The target was a bacterial DUF5615 domain-containing protein.

Target sequence: MRFIIDAQLPPALARFLASLGEEAIHVLDAGLLEADDGEIWSFALDNGWVIITKDDDFQFRASVSKLYPRIVWVRVGNCSKQKLLEIFKKHWDAIKQELEAGAFLVEVI

Starting minibinder sequence: MSLLERAEEAYRRLMRIAREEGNPLIYSKVERHFNLFKEAYEAGKRGEDLSRHALVFALDGFSGASDEALRLVAEFYNIIREAMKEVQ

Predicted structure:
Amino acid sequence: MRFIIDAQLPPALARFLASLGEEAIHVLDAGLLEADDGEIWSFALDNGWVIITKDDDFQFRASVSKLYPRIVWVRVGNCSKQKLLEIFKKHWDAIKQELEAGAFLVEVI
Amino acid sequence: MSLLERAEEAYRRLMRIAREEGNPLIYSKVERHFNLFKEAYEAGKRGEDLSRHALVFALDGFSGASDEALRLVAEFYNIIREAMKEVQ
């Protein structure tokens, strides 16, 4: 699976996932920092990428769309970058298991 | 009624419907998520760091459920989301 990480999440998250052997890129490094949510959506859908985001816009778009990319929706409250990385370090295996089981919308709260 | 009490009520209603319909996917996923939610909610009420208690669940994948069961699933997870906002 390939992951694209939205601007509201830190680039360090992409590096963390890469350190686990995942193909992951942050929109900053993908040249998509100025891309709107629709552009990120189309890129992910067309190329089979999973979106990792804190934004509820992607979940909303999925709720009104027939086809949508796989989404990991990070809904943990305001937290430091280090706390966010700790959450992903602890829970990444569970997130991946849901995606591999065919889930299209995985929520992290 | 507290958000925890609302979640418990929604959980019980959903578990009853899942048993009546014979949908083991609903009751296995929902039971696990409810237990994890209770642990996280109680930790949050104590002011603990919730990085160890993040909840991971799929928002889809309830195939075979009736329309009533799906409505209860949506209600249950909405209450959980509200409750976690309260303690995060």

Every structure and binding outcome here was computed, and none was measured.

## Round 1

With alanine in place of Ser51, tyrosine in place of Asp60 and isoleucine in place of Gly61, the binder was predicted to bind worse than the starting design, our first running best. Ser51 had touched target Ile87 and made a backbone hydrogen bond to target His91, while Asp60 had hydrogen-bonded to the backbone of target Phe104. The variant had no reliable pose, leaving its contacts unknown.

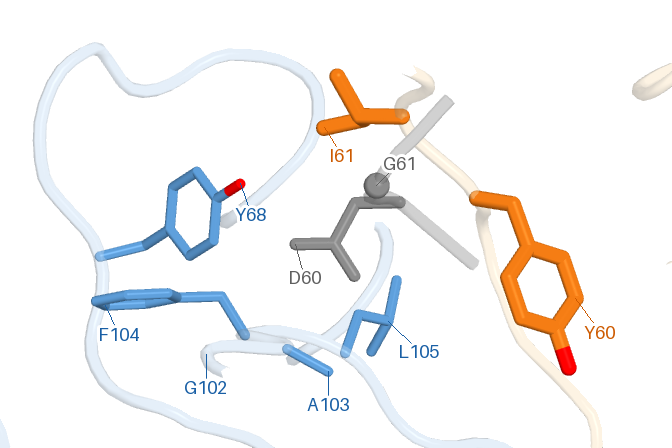
Tyrosine in place of Asp60 and isoleucine in place of Gly61, overlaid on the earlier pose near target Ala103 and Phe104, with old side chains gray, new ones orange and target residues blue. Here and below, any dashes link polar atoms that lie close in one sampled model; a bond that most other predictions lack is treated as absent in the text.

## Round 2

Leucine in place of Ile17, with tyrosine in place of Asp60, was likely detrimental to binding. Ile17, in the binder's first helix, had no lasting target contact, whereas Asp60 had rested against target Ala103 and Phe104. No trustworthy pose emerged to explain the loss.

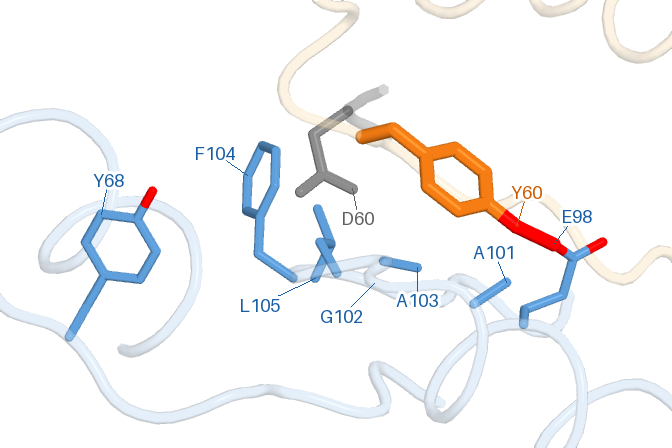
Tyrosine in place of Asp60, near target Ala101, Gly102, Ala103 and Phe104.

## Round 3

With glutamate in place of Pro24, alanine in place of Ser51 and isoleucine in place of Gly61, the modelled interaction was disfavoured. Only Ser51 had steadily touched the target, and the new placement was uncertain. Replacing proline and glycine might also have altered the binder's backbone preferences.

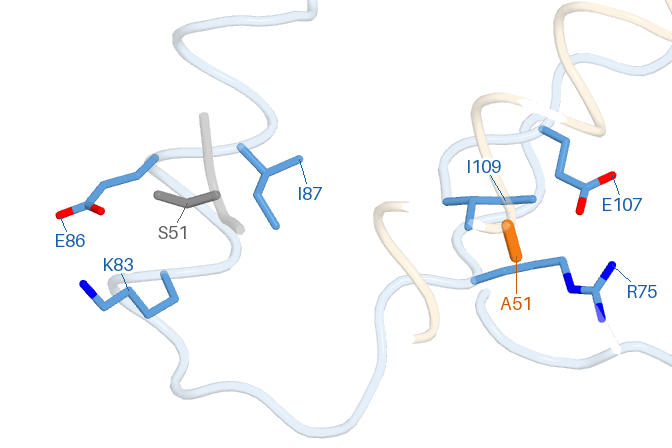
Alanine in place of Ser51, overlaid on the earlier pose near target Lys83, Glu86 and Ile87.

## Round 4

Glutamate in place of Ser51, arginine in place of Phe57 and lysine in place of Arg81 weakened predicted binding. Phe57, on the binder's strand, had paired backbones with target Glu107 and leaned on target Ile109; Arg81 had formed a salt bridge with that glutamate. The new contacts were unresolved, but arginine plausibly suited the nonpolar isoleucine poorly.

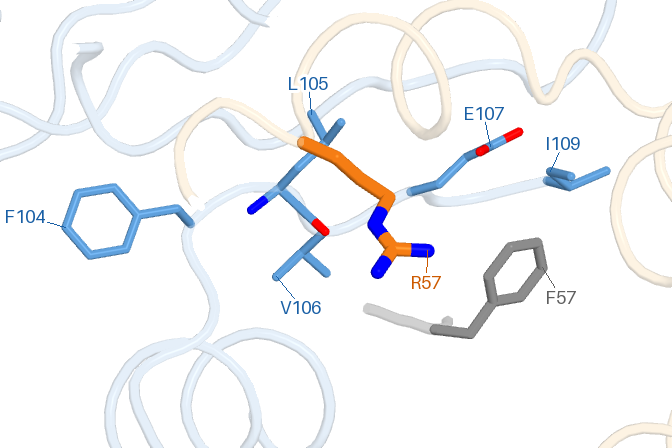
Arginine in place of Phe57, overlaid on the earlier pose near target Glu107 and Ile109.

## Round 5

Asparagine in place of Ser51, valine in place of Leu59 and isoleucine in place of Asp60 were together expected to harm binding. Leu59 had extended the backbone pairing to target Leu105. Adjacent beta-branched residues may have strained this binder loop, though no dependable pose showed it.

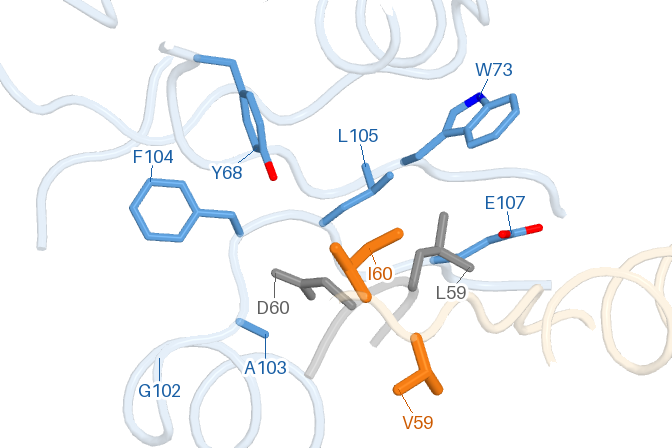
Valine in place of Leu59 and isoleucine in place of Asp60, overlaid on the earlier pose near target Phe104 and Leu105.

## Round 6

With valine in place of Leu55 and methionine in place of both Val56 and Phe57, the computed interaction was disfavoured. This binder strand had paired with target Glu107 and Ile109, while Val56 nestled against the target helix at His91, Ala94 and Ile95. The variant's placement was unclear; flexible methionines perhaps supported the strand less well.

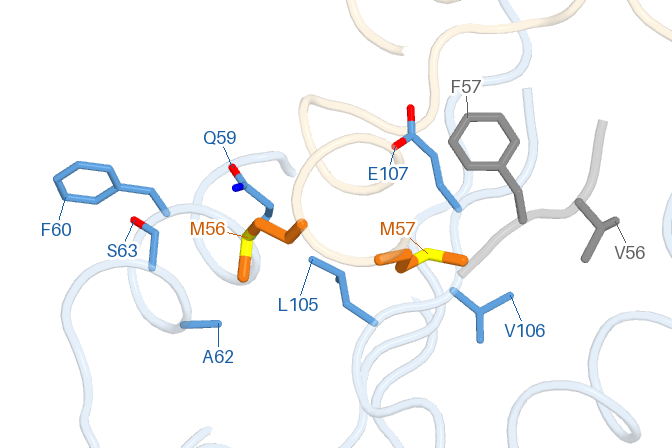
Methionine in place of Val56 and Phe57, overlaid on the earlier pose near target Leu105, Val106 and Glu107.

## Round 7

With alanine in place of Ser51 and leucine in place of Phe57, predicted binding fell below the running best, still the starting design. A hydroxyl near target Ile87 and an aromatic ring against target Ile109 both disappeared. Either could have mattered, and no firm pose distinguished them.

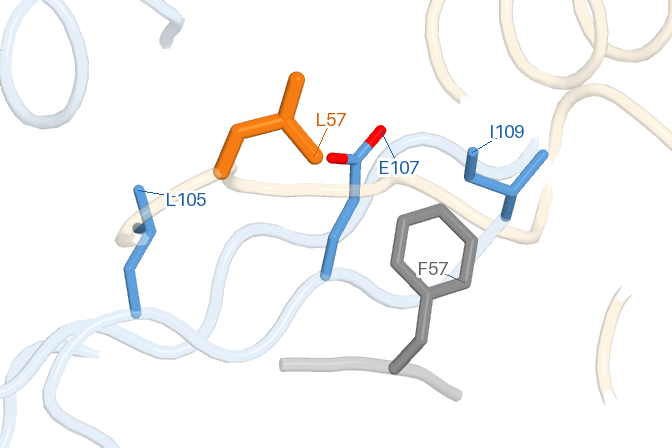
Leucine in place of Phe57, overlaid on the earlier pose near target Leu105, Glu107 and Ile109.

## Round 8

Glutamate in place of Arg52, with tyrosine in place of Arg81, was predicted to benefit binding greatly, and this became the running best. Both arginines had faced positive target residues: Arg52 was near Lys90, and Arg81 near Arg75. Glu52 now formed a salt bridge with that lysine. Tyr81, on the binder's third helix, lay against target Arg75 and Ile109, giving up the salt bridge to target Glu107.

Elsewhere, binder Ala58 reached target Glu98, while binder Met84 left target Ile109 and binder Lys85 left target Arg75. Relief of charge repulsion probably helped, though neither substitution was tested alone.

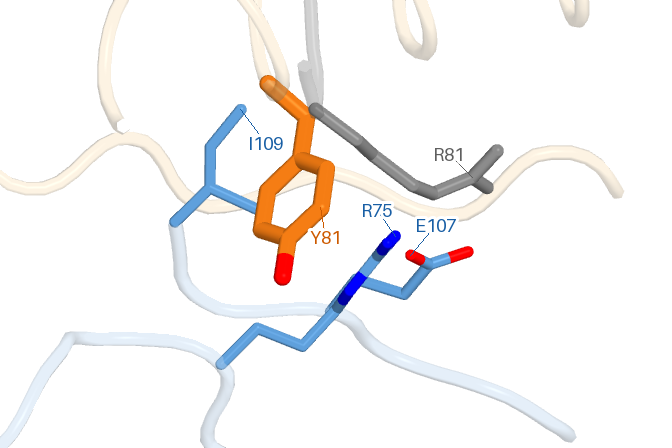
Tyrosine in place of Arg81, near target Arg75, Glu107 and Ile109.

## Round 9

With alanine in place of Ser51 and arginine in place of Tyr81, the modelled interaction was strongly disfavoured. Ser51 had only grazed the target in the running best, so renewed repulsion from target Arg75 seemed the likelier cause, although the new contacts were unknown.

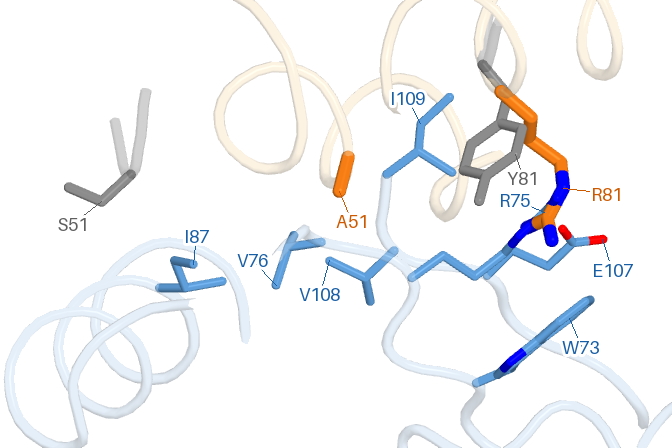
Alanine in place of Ser51 and arginine in place of Tyr81, overlaid on the earlier pose near target Arg75, Ile87 and Ile109.

## Round 10

With asparagine in place of Asp49 and methionine in place of Asp60, predicted binding roughly matched the running best, which was retained. Asp49's salt bridge to target Lys83 and Asp60's hydrogen bond to target Phe104 were lost. Met60 met target Gly102 and Ala103, and binder Tyr77 reached target Ile109. New hydrogen bonds from binder Ser51 and Asn78 to target Glu86 and Arg75, respectively, may also have compensated.

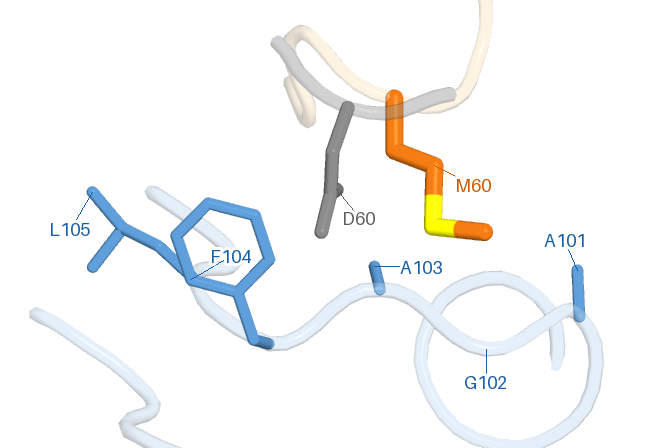
Methionine in place of Asp60, near target Gly102, Ala103 and Phe104.

## Round 11

Tyrosine in place of Ala54, with histidine in place of Leu59, was likely very detrimental to binding. Ala54 had sat against target His91, while Leu59 had only brushed target Leu105 and Glu107. No convincing pose formed; perhaps tyrosine was too bulky.

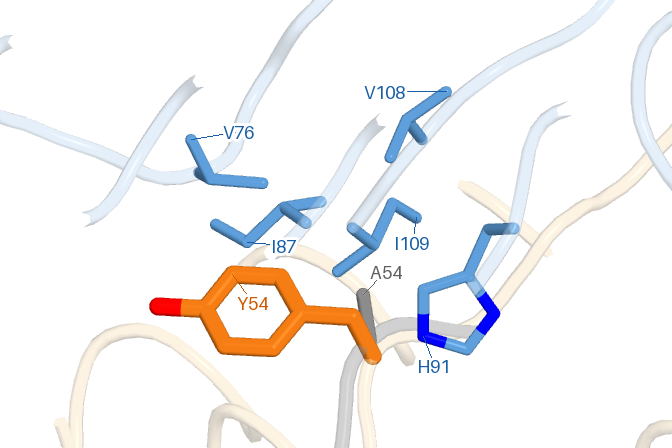
Tyrosine in place of Ala54, near target Val76, Ile87 and His91.

## Round 12

With phenylalanine in place of Leu55, arginine in place of Val56 and tyrosine in place of Phe57, the computed interaction was heavily disfavoured. Val56 had fitted against target Ala94 and Ile95. Burying a charge there would probably have been costly, though the variant's contacts stayed unresolved.

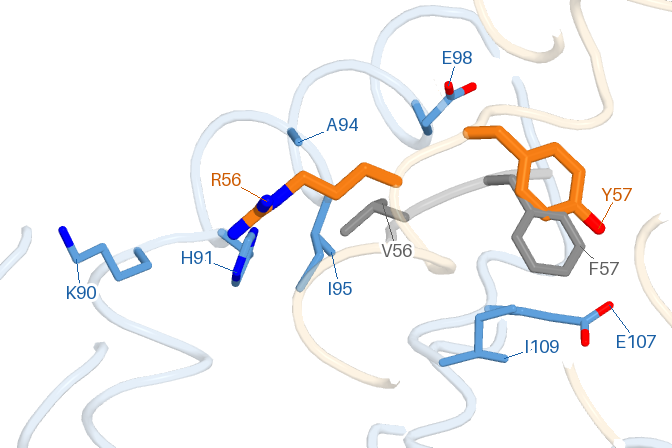
Arginine in place of Val56 and tyrosine in place of Phe57, overlaid on the earlier pose near target Ala94, Ile95 and Ile109.

## Round 13

Arginine in place of Phe57 and glutamate in place of Tyr81 made predicted binding far worse. Both rings had covered target Ile109, and charged replacements presumably served that hydrophobic patch badly. The binder could not be placed reliably.

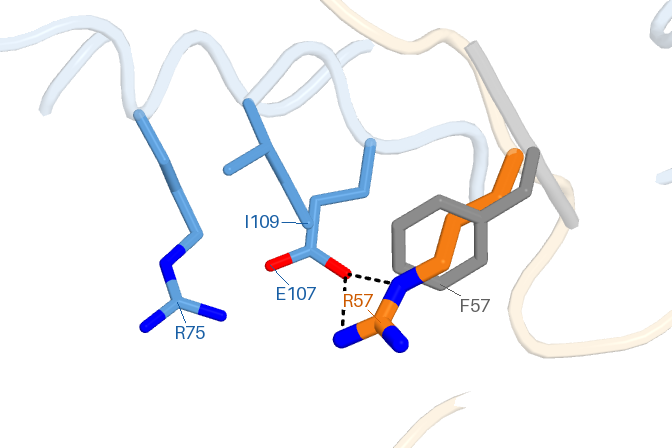
Arginine in place of Phe57, near target Arg75, Glu107 and Ile109.

## Round 14

Valine in place of Leu55, with glutamine in place of Ala58, was expected to harm binding severely. Leu55 had paired backbones with target Ile109, and Ala58 had tucked against target Glu98 and Val106. Glutamine may have lacked room, but the pose was too uncertain to tell.

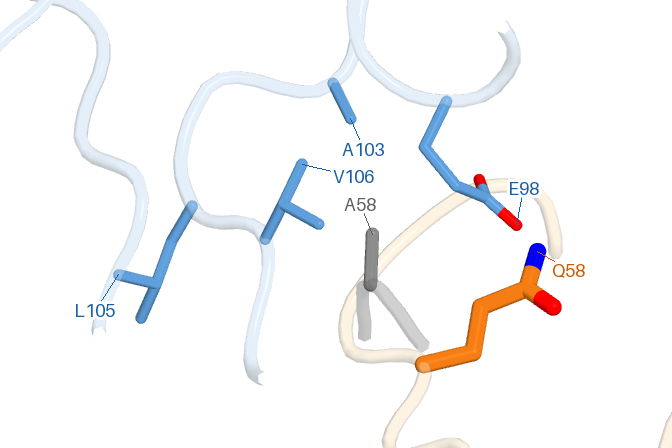
Glutamine in place of Ala58, overlaid on the earlier pose near target Glu98 and Val106.

## Round 15

With leucine in place of both Ala54 and Phe57, and tryptophan in place of Tyr81, the modelled interaction was strongly disfavoured. The side chains that had met target His91, Ile109 and Arg75 remained largely hydrophobic, yet no credible pose emerged, suggesting that shape mattered too.

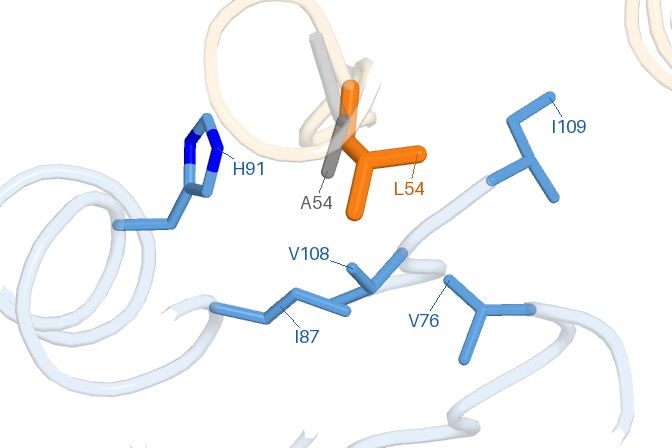
Leucine in place of Ala54, near target Val76, Ile87 and His91.

## Round 16

With serine in place of His53, valine in place of Ala54 and tryptophan in place of Leu55, predicted binding dropped sharply. His53 had made only glancing contact, Ala54 had met target His91, and Leu55 had lain against target Ile109. Tryptophan might have disturbed strand pairing, though the new arrangement was undetermined.

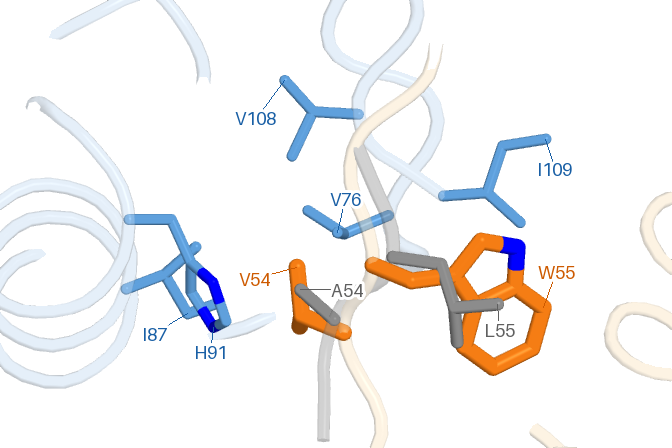
Valine in place of Ala54 and tryptophan in place of Leu55, near target His91 and Ile109.

## Round 17

Tyrosine in place of Leu59, with asparagine in place of Asp60, was likely highly detrimental to binding. Tyr59 gained hydrogen bonds to target Leu105 and Glu107, and Asn60 bonded to the target backbone at Gly102 instead of Phe104. However, binder Phe57, Ala58 and Tyr81 lost their packing against target Glu107, Val106 and Ile109, respectively. Gains in the loop apparently came at the centre's expense.

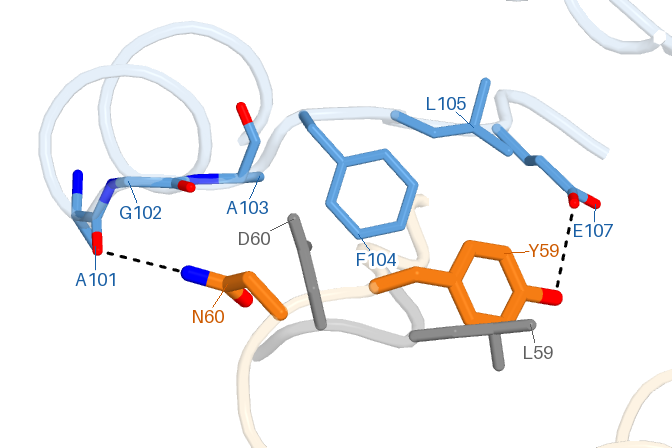
Tyrosine in place of Leu59 and asparagine in place of Asp60, near target Gly102, Leu105 and Glu107.

## Round 18

With glutamate in place of Lys29, phenylalanine in place of Leu55 and proline in place of Asp60, the computed interaction was greatly disfavoured. Lys29, on the binder's second helix, had formed a salt bridge with target Glu98, so charge reversal plausibly brought repulsion. Without a settled pose, crowding at target Ile109 or a stiffened binder loop also remained possible.

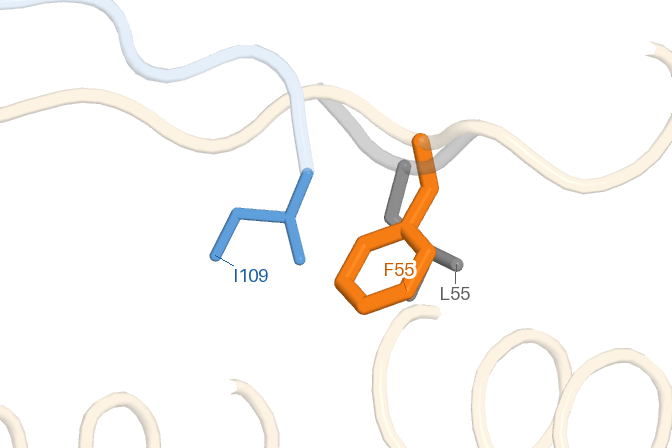
Phenylalanine in place of Leu55, near target Ile109.

## Round 19

With valine in place of Ala54, isoleucine in place of Leu55 and tyrosine in place of Asp60, predicted binding improved, giving a new running best. Val54 reached target Val76 and Ile87 as well as His91. Ile55 kept the backbone bond to target Ile109 but lost the packing, and binder Glu52 lay less snugly against target Lys90. Tyr60 traded the hydrogen bond to target Phe104 for contact along target Ala101, Gly102 and Ala103.

Broader nonpolar contact may explain the gain. Yet Val54 and Tyr60 had each appeared in losing variants, so any benefit seemed to depend on the accompanying residues.

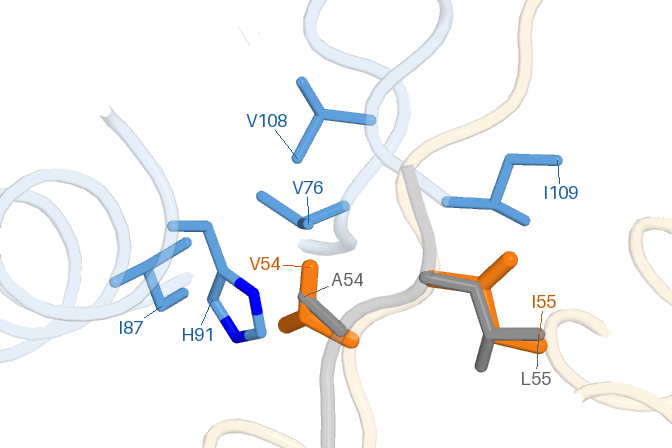
Valine in place of Ala54 and isoleucine in place of Leu55, near target Val76, Ile87, His91 and Ile109.

## What the predictions favoured

The overall best design combined the substitutions of rounds 8 and 19. Its interface was confidently modelled, and it was predicted to bind far better than the start.

Final sequence: MSLLERAEEAYRRLMRIAREEGNPLIYSKVERHFNLFKEAYEAGKRGEDLSEHVIVFALYGFSGASDEALRLVAEFYNIIYEAMKEVQ

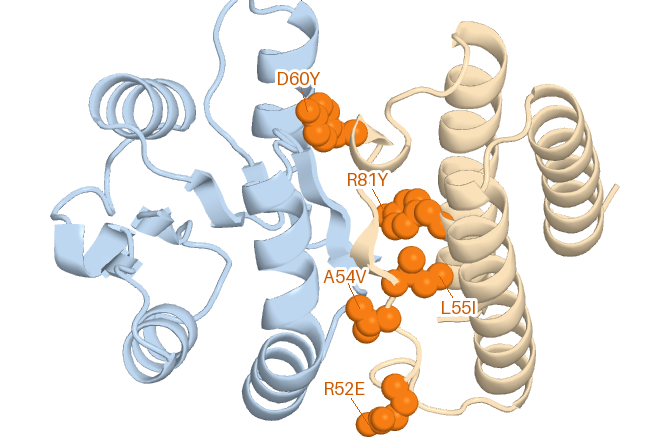
The final complex, with the target pale blue, the binder pale orange and side chains differing from the start as orange spheres.

The predictions favoured a short hydrophobic binder strand, with Ile55 and Phe57 pairing backbones with target Ile109 and Glu107, and Val56 facing target His91, Ala94 and Ile95. Compact side chains flanked it: valine at binder position 54 and alanine at 58. The binder's aromatic Phe57 and Tyr81, joined by Met84, covered target Ile109, while Tyr60 lay along the target loop around Gly102. Around this core, binder Lys29, Asp49 and Glu52 complemented target Glu98, Lys83 and Lys90, although the Asp49 bridge appeared replaceable.

Because substitutions always came in groups, the cautions remained inferences. The predictions argued against positive charge facing target Arg75 or Lys90, negative charge facing target Glu98, charged residues on the binder's strand, oversized side chains at binder positions 54, 55 and 58, and loop contacts gained by loosening the central packing.